The target was the AlpA family phage regulatory protein from Xanthobacter.

Target sequence: MPEEDSNAPTSNEPNLRFLRVEEVYQLVGIGRSFLDDLVREGDFPAPVYLSAKTRVWIEAEVLAWMRAKASSSRTRPPATHKVQRRRELA

Starting antibody Fv, with heavy (H:) and light (L:) chains each numbered sequentially: VH: QVQLQESGGGLVQPRGSLKLSCAASGFNILITWLNWVRQAPGKGLEWVARINSPFNRYATYYADSVRDRFTISRDDSQSMLYLQMNNLKTEDTGIYYCVRLEILSDLEYWGQGTTLTVSS VL: DIQLTQSPSSLAVSAGEKVTMNCKSSQNLLYSSYLKNRLAWYRQKPGQSPKLLIYWVSNRASGVPDRFTGSGSGTDFTLTISSVQAEDLAVYYCKQRYSSWTFGGGTKLEIK

The predicted pose of the binder on its target:
Amino acid sequence: MPEEDSNAPTSNEPNLRFLRVEEVYQLVGIGRSFLDDLVREGDFPAPVYLSAKTRVWIEAEVLAWMRAKASSSRTRPPATHKVQRRRELA
Amino acid sequence: QVQLQESGGGLVQPRGSLKLSCAASGFNILITWLNWVRQAPGKGLEWVARINSPFNRYATYYADSVRDRFTISRDDSQSMLYLQMNNLKTEDTGIYYCVRLEILSDLEYWGQGTTLTVSS
Amino acid sequence: DIQLTQSPSSLAVSAGEKVTMNCKSSQNLLYSSYLKNRLAWYRQKPGQSPKLLIYWVSNRASGVPDRFTGSGSGTDFTLTISSVQAEDLAVYYCKQRYSSWTFGGGTKLEIK
Repeated sequence: MPEEDSNAPTSNEPNLRFLRVEEVYQLVGIGRSFLDDLVREGDFPAPVYLSAKTRVWIEAEVLAWMRAKASSSRTRPPATHKVQRRRELA
Repeated sequence: QVQLQESGGGLVQPRGSLKLSCAASGFNILITWLNWVRQAPGKGLEWVARINSPFNRYATYYADSVRDRFTISRDDSQSMLYLQMNNLKTEDTGIYYCVRLEILSDLEYWGQGTTLTVSS
Repeated sequence: DIQLTQSPSSLAVSAGEKVTMNCKSSQNLLYSSYLKNRLAWYRQKPGQSPKLLIYWVSNRASGVPDRFTGSGSGTDFTLTISSVQAEDLAVYYCKQRYSSWTFGGGTKLEIK
């Protein structure tokens, strides 16, 4: 006999979760100012505005963005403005 | 492999309309901006329009010289970029290039261009 | 609006000479959070589409010879060709890349 399915939702469906900005940069593993630049330039998923002052991100979109970058951006770009300070005279 | 091929250029009278197309494949659409850049005969390069990735809900941006006359769009299911051009002026004459940008890496790919001539 | 001014508008040199051309921005292009300016250089040979040479001020694109060097920061940027070859006959453009792109007016390089 086939097993009877329960009426409960399956555990493999994604739950909708909103992330605040603090949760986003912690999840992605980047600094706040870098995240702000990504959002400003359109290089990151757009937020959802719950009010004029409250913005959140959809976790699934952030994770999809992370997966897309991980699959294509494996070469480290060289730094362009590395400042070399001269050592102080002893 | 990234491939970009423009089409749809031609001769149009002033105040006419034309739609350019670019078949754009071989890239991850989620991290790609698509652009149009033009070059008038004997002149320099001029950015025309950009459409962002789905992550930005396909936000669009236009140069002031074409705002309200041109509409950029993309159909990722067909791997197509479009430029609808209305109320054309002789100043719009030039070669139009489709340009793909991968965000963060700033890797760029340019098409061969398609020529638009606007003359009476 | 960010405007890019290139100088000189044209120049002619002999093969093997060093060439320097400049791009000046009306606004500071440095994003400190990136530690990068998003300024690029292109070469357009006669009858061809533009080709990316340099991105992020100083990074050579794939297949670009090491005689091409980019430098600068903030508002002042430079493309240098250390030993010009006959094939370098072209117009060179700088471009800034943020929310909109702006190209400089170009520098035409002729080889004597």

All structures and effects on binding described here are computational estimates that have not been tested experimentally.

## Round 1

Swapping F to K at position H:55, N to K at L:37 and S to G at L:99 was predicted to weaken binding. Neither the starting design nor this variant docked reliably, so no contact could explain the difference.

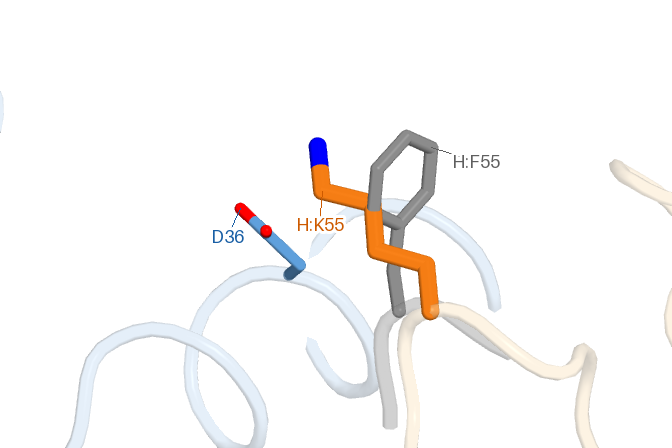
F to K at H:55 near target D36, with the old binder superimposed on the new model (old side chain gray, new orange, target residues blue). Each close-up shows one of several predicted models, with close polar atoms joined by dashes; the text goes by what most predictions agree on, which may be fewer bonds.

## Round 2

Changing I to T at H:31, R to W at H:57 and S to G at L:33 also weakened predicted binding. The antibody's placement remained uncertain.

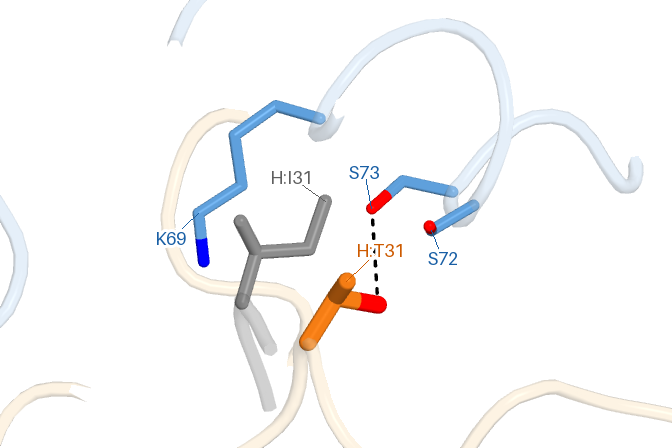
I to T at H:31 near target K69, S72 and S73, with the old binder superimposed.

## Round 3

With N to L at H:56 and S to K at L:58, binding was predicted to weaken. These swaps in the second CDR of each chain produced no dependable interface.

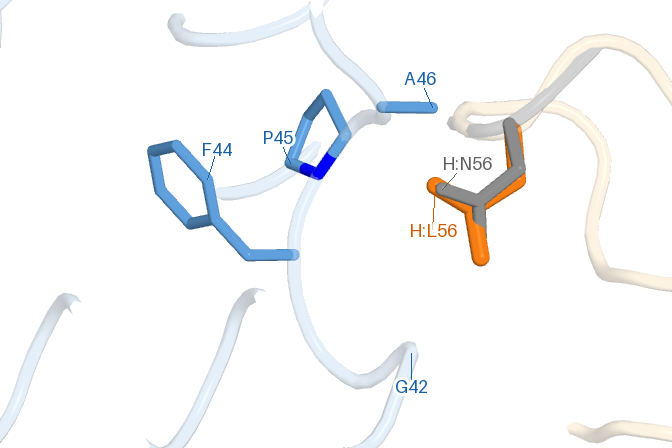
N to L at H:56 near target G42, F44, P45 and A46, with the old binder superimposed.

## Round 4

F to Q at H:55 and Y to P at L:34 were together predicted to weaken binding. Both removed aromatic rings, but their contacts could not be established.

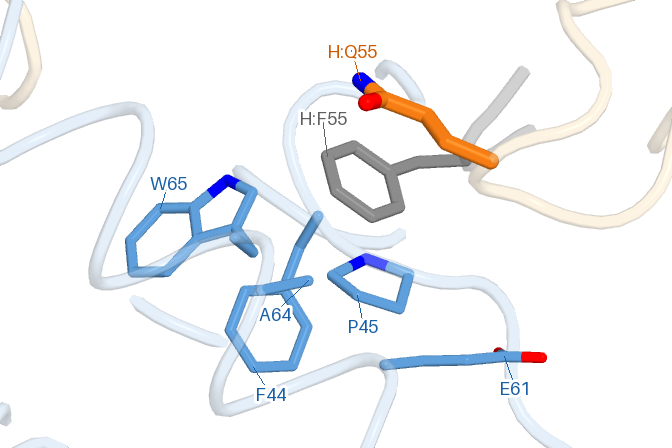
F to Q at H:55 near target F44, P45, E61, A64 and W65.

## Round 5

The combination of N to W at H:56, L to V at H:104 and N to H at L:59 weakened modeled binding. The complex was again too uncertain to interpret.

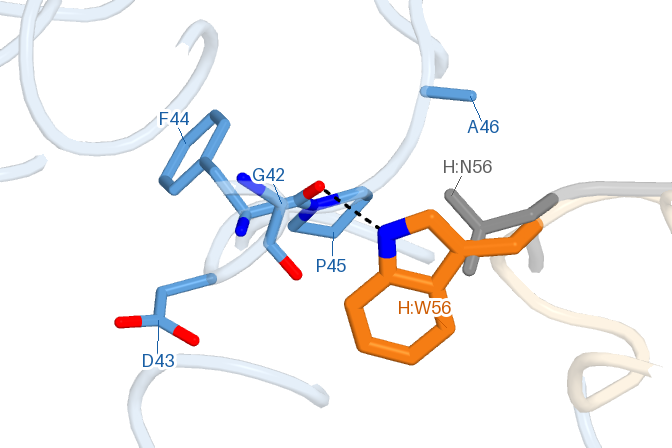
N to W at H:56 near target residues G42 through A46, with the old binder superimposed.

## Round 6

Swapping L to A at H:104, V to F at L:57 and S to T at L:58 left predicted binding about the same. Without a settled interface, this said little about what these positions tolerate.

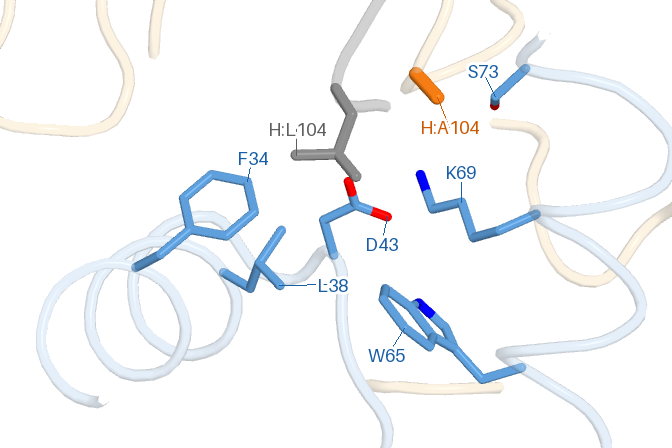
L to A at H:104 near target F34, L38, W65 and K69.

## Round 7

N to G at H:28, paired with R to N at L:38, was predicted to weaken binding. No reliable contacts accounted for the effect of these CDR1 swaps.

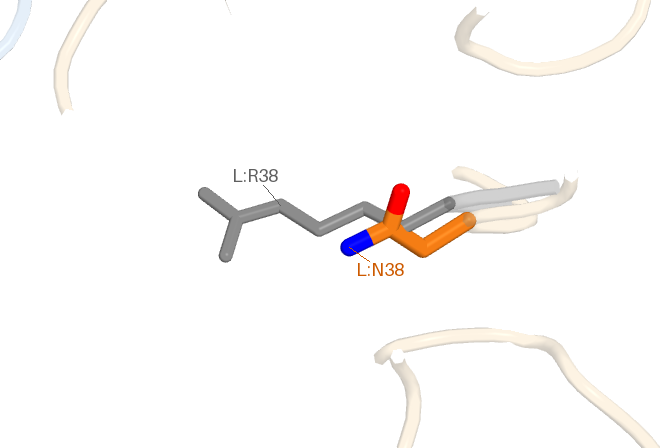
R to N at L:38, with the old binder superimposed and no target residue close enough to draw.

## Round 8

Adjacent swaps in CDR-L1, S to L at L:33 and Y to D at L:34, weakened predicted binding. Docking stayed unresolved, and the starting sequence remained the best design so far.

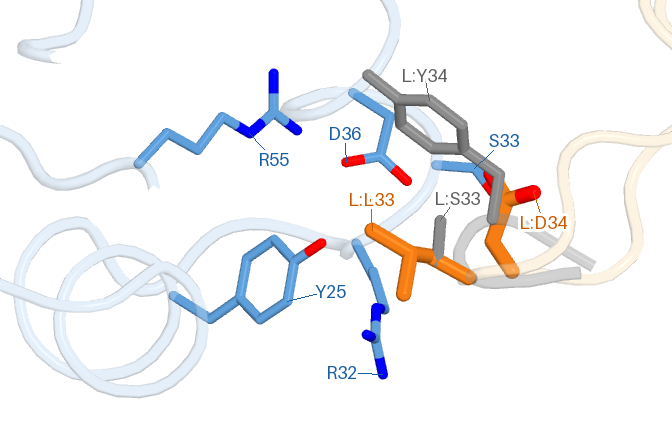
S to L at L:33 and Y to D at L:34 near target Y25, R32, D36 and R55, with the old binder superimposed.

## Round 9

P to K at H:54 and F to L at H:55, both in CDR-H2, were predicted to strengthen binding greatly. A defined interface appeared. H:L55 nestled against target P45, E61 and W65 and formed a main-chain hydrogen bond with A46, while H:K54 made no persistent contact.

Leucine plausibly suited the nonpolar rings of P45 and W65, and removing proline may have freed the loop to reach A46. Neither swap could be credited alone. Both were carried forward in the new best design so far.

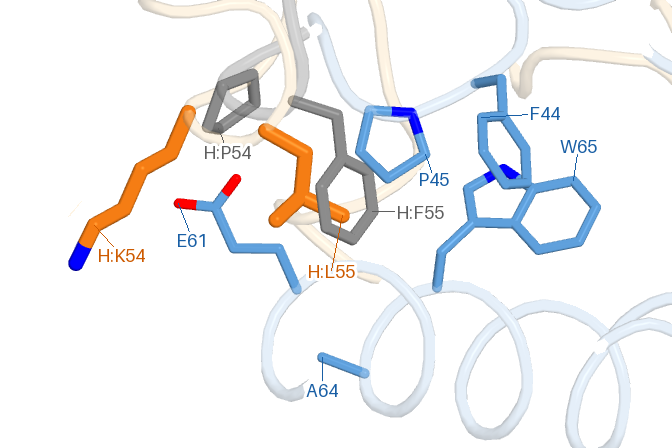
P to K at H:54 and F to L at H:55 near target F44, P45, E61, A64 and W65.

## Round 10

Swapping R to F at H:57 and R to P at L:38 sharply weakened predicted binding. H:R57 in CDR-H2 had formed a salt bridge with target E61, and L:R38 in CDR-L1 another with target D43. The uncharged replacements could sustain neither, which probably explained why the antibody no longer docked reliably.

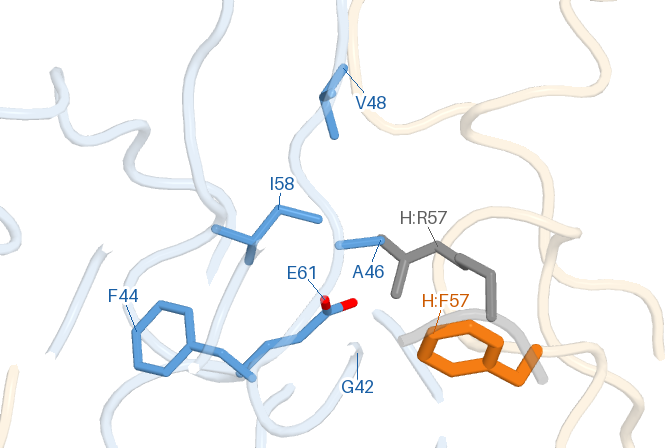
R to F at H:57 near target F44, A46, V48, I58 and E61.

## Round 11

L to F at H:55, together with N to Q at L:59, was predicted to weaken binding. The phenylalanine kept the contacts with target P45, W65 and A46 but traded E61 for A64. L:Q59 merely grazed target P78, where the asparagine had made no lasting contact.

The antibody shifted, giving H:N56 a hydrogen bond to the target G42 backbone but breaking the salt bridge between H:E102 and target K69. The bulkier ring may have caused this displacement.

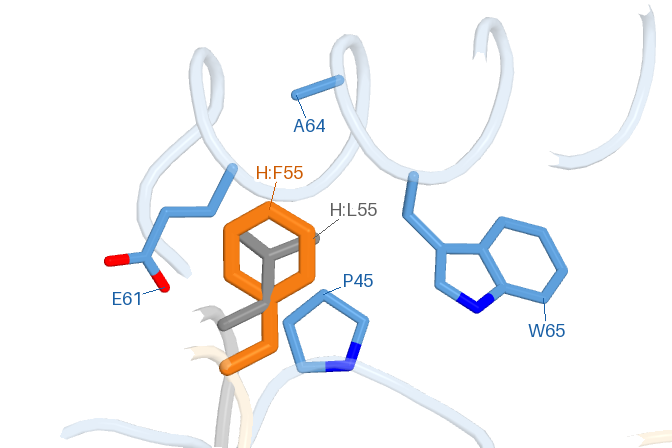
L to F at H:55 near target P45, E61, A64 and W65.

## Round 12

With E to Y at H:102 and W to I at L:56, predicted binding weakened greatly, and the defined interface disappeared. H:E102 in CDR-H3 had paired with target K69 and hydrogen-bonded to S72, whereas L:W56 had only brushed target R76. The lost negative charge was therefore the likelier cause, although the swaps were not separated.

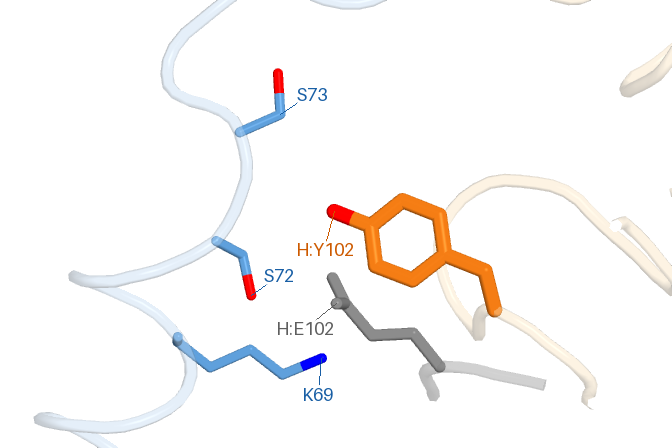
E to Y at H:102 near target K69, S72 and S73.

## Round 13

Combining L to F at H:55 with I to V at H:103 was predicted to weaken binding. H:F55 retained the leucine's contacts and added target A64. H:V103 still rested against target D43 but lacked the isoleucine's backbone hydrogen bond to K69.

As in round 11, the antibody moved, H:N56 reached the target G42 backbone, and H:E102 lost its salt bridge. H:I31 also left target A68 and K69. This recurrence suggested that phenylalanine at H:55 disturbed the fit along the target helix bearing K69.

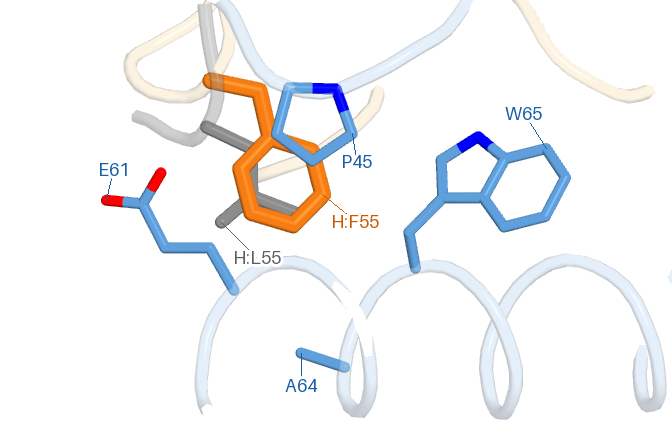
L to F at H:55 near target P45, E61, A64 and W65.

## Round 14

N to S at H:28 and S to K at L:32 were predicted to weaken binding substantially. H:28 exchanged glancing contacts with target A68 and S71 for one with S72, and L:32 lost its faint contact with target D37.

Those small changes hardly explained the result. However, the antibody also shifted, and the salt bridge from H:R57 to target E61 broke. That loss may have outweighed new packing of H:L30 against target A64 and L:S33 against D37.

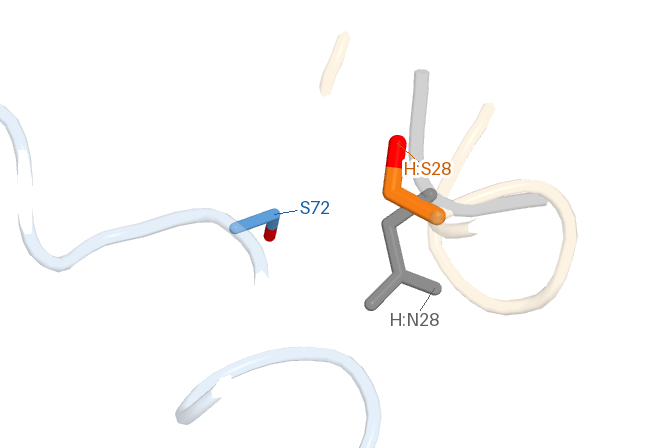
N to S at H:28 near target S72, with the old binder superimposed.

## Round 15

Swapping R to S at H:57, S to D at L:32 and Y to R at L:98 markedly weakened modeled binding. Short, neutral H:S57 could not maintain the salt bridge to target E61. L:D32 lost touch with the like-charged target D37, and L:R98 only skimmed target E41, as the tyrosine had.

Elsewhere, L:S33 gained contact with target F34, but H:E102 lost both K69 and S72. As in rounds 10 and 14, a large predicted decline accompanied loss of the E61 salt bridge, suggesting that it was an anchor.

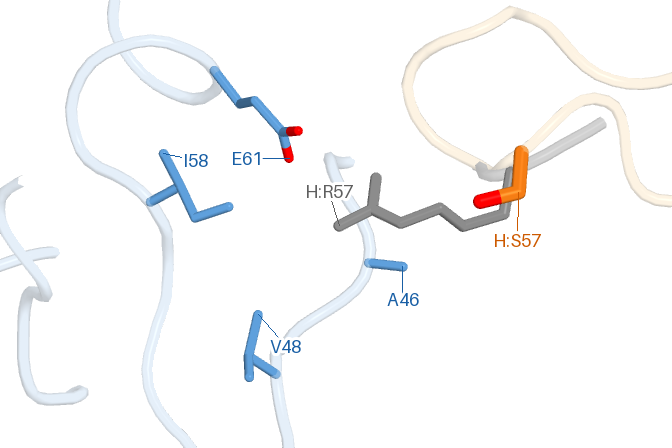
R to S at H:57 near target A46, V48, I58 and E61.

## Round 16

W to H at H:33, N to Q at H:56 and L to M at H:104 were predicted to strengthen binding greatly. In CDR-H1, tryptophan had lain against target E41 and G42, whereas the smaller histidine hydrogen-bonded to the G42 backbone. H:Q56 kept the asparagine's hydrogen bond to the target F44 backbone and added packing against G42 and F44. In CDR-H3, H:M104 met the same target residues as leucine: L38, W65 and K69.

The antibody also shifted, bringing L:Y34 against target D37 and L:K36 against T80. The polar side chains may have better matched the target loop's backbone, and flexible methionine may have eased the fit, but their contributions were not isolated. All three swaps entered the best design so far.

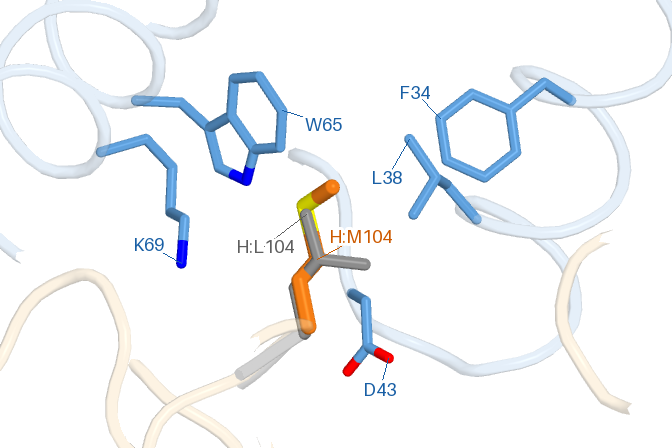
L to M at H:104 near target F34, L38, D43, W65 and K69.

## Round 17

After swaps of I to S at H:29, I to V at H:103 and S to L at L:99, predicted binding was essentially unchanged. H:29 had no stable contact before or after. H:V103 preserved both the packing against target D43 and the backbone hydrogen bond to K69, so valine alone probably did not explain round 13.

L:L99 gained contact with target E41, but the antibody shifted and L:R97 lost its salt bridge to target D43, perhaps canceling the gain. These swaps were not retained.

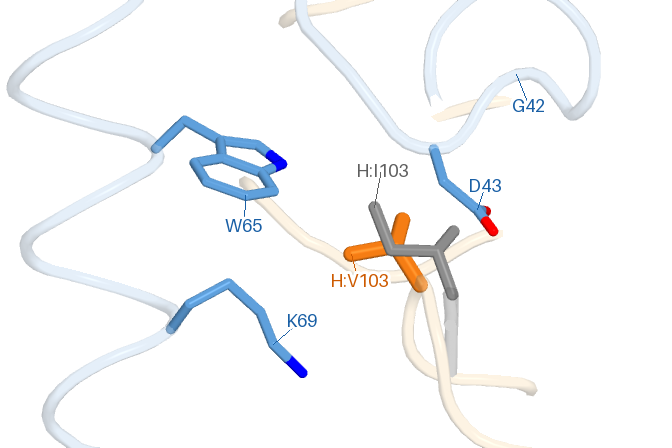
I to V at H:103 near target G42, D43, W65 and K69.

## Final design

The best design overall came from round 16 and carried H:H33, H:K54, H:L55, H:Q56 and H:M104. It was predicted to bind far more strongly than the starting antibody, with moderate confidence in the modeled interface.

Final sequence: VH: QVQLQESGGGLVQPRGSLKLSCAASGFNILITHLNWVRQAPGKGLEWVARINSKLQRYATYYADSVRDRFTISRDDSQSMLYLQMNNLKTEDTGIYYCVRLEIMSDLEYWGQGTTLTVSS VL: DIQLTQSPSSLAVSAGEKVTMNCKSSQNLLYSSYLKNRLAWYRQKPGQSPKLLIYWVSNRASGVPDRFTGSGSGTDFTLTISSVQAEDLAVYYCKQRYSSWTFGGGTKLEIK

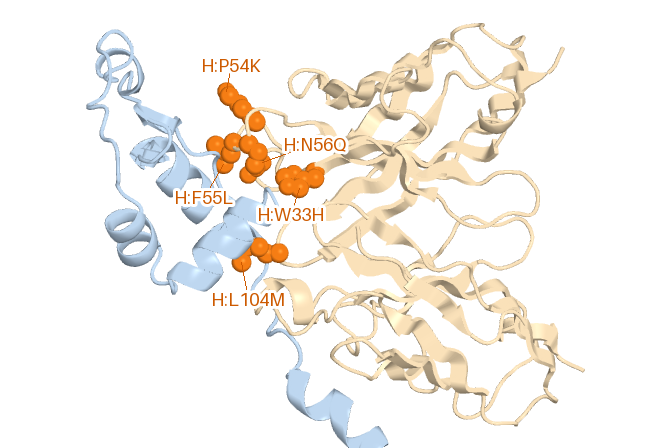
The final complex, with the target pale blue, the binder pale orange and side chains differing from the start as orange spheres.

The predictions favored complementary charges around a nonpolar center: H:R57 for target E61, H:E102 for K69, and L:R38 and L:R97 for D43. At the center, they favored nonaromatic hydrophobic side chains, with H:L55 against target P45 and W65, H:M104 against L38 and W65, and isoleucine or valine at H:103. The target backbone at G42 and F44 suited hydrogen-bonding partners such as H:H33 and H:Q56. In CDR-L1, L:S32 and L:S33 hydrogen-bonded to target D37, while L:Y34 covered F34, L38 and E41 and hydrogen-bonded to D43.

Although every swap was assessed in combination, the models argued against removing the charges at H:57, H:102 or L:38, placing phenylalanine at H:55, or gaining peripheral packing at the cost of a salt bridge.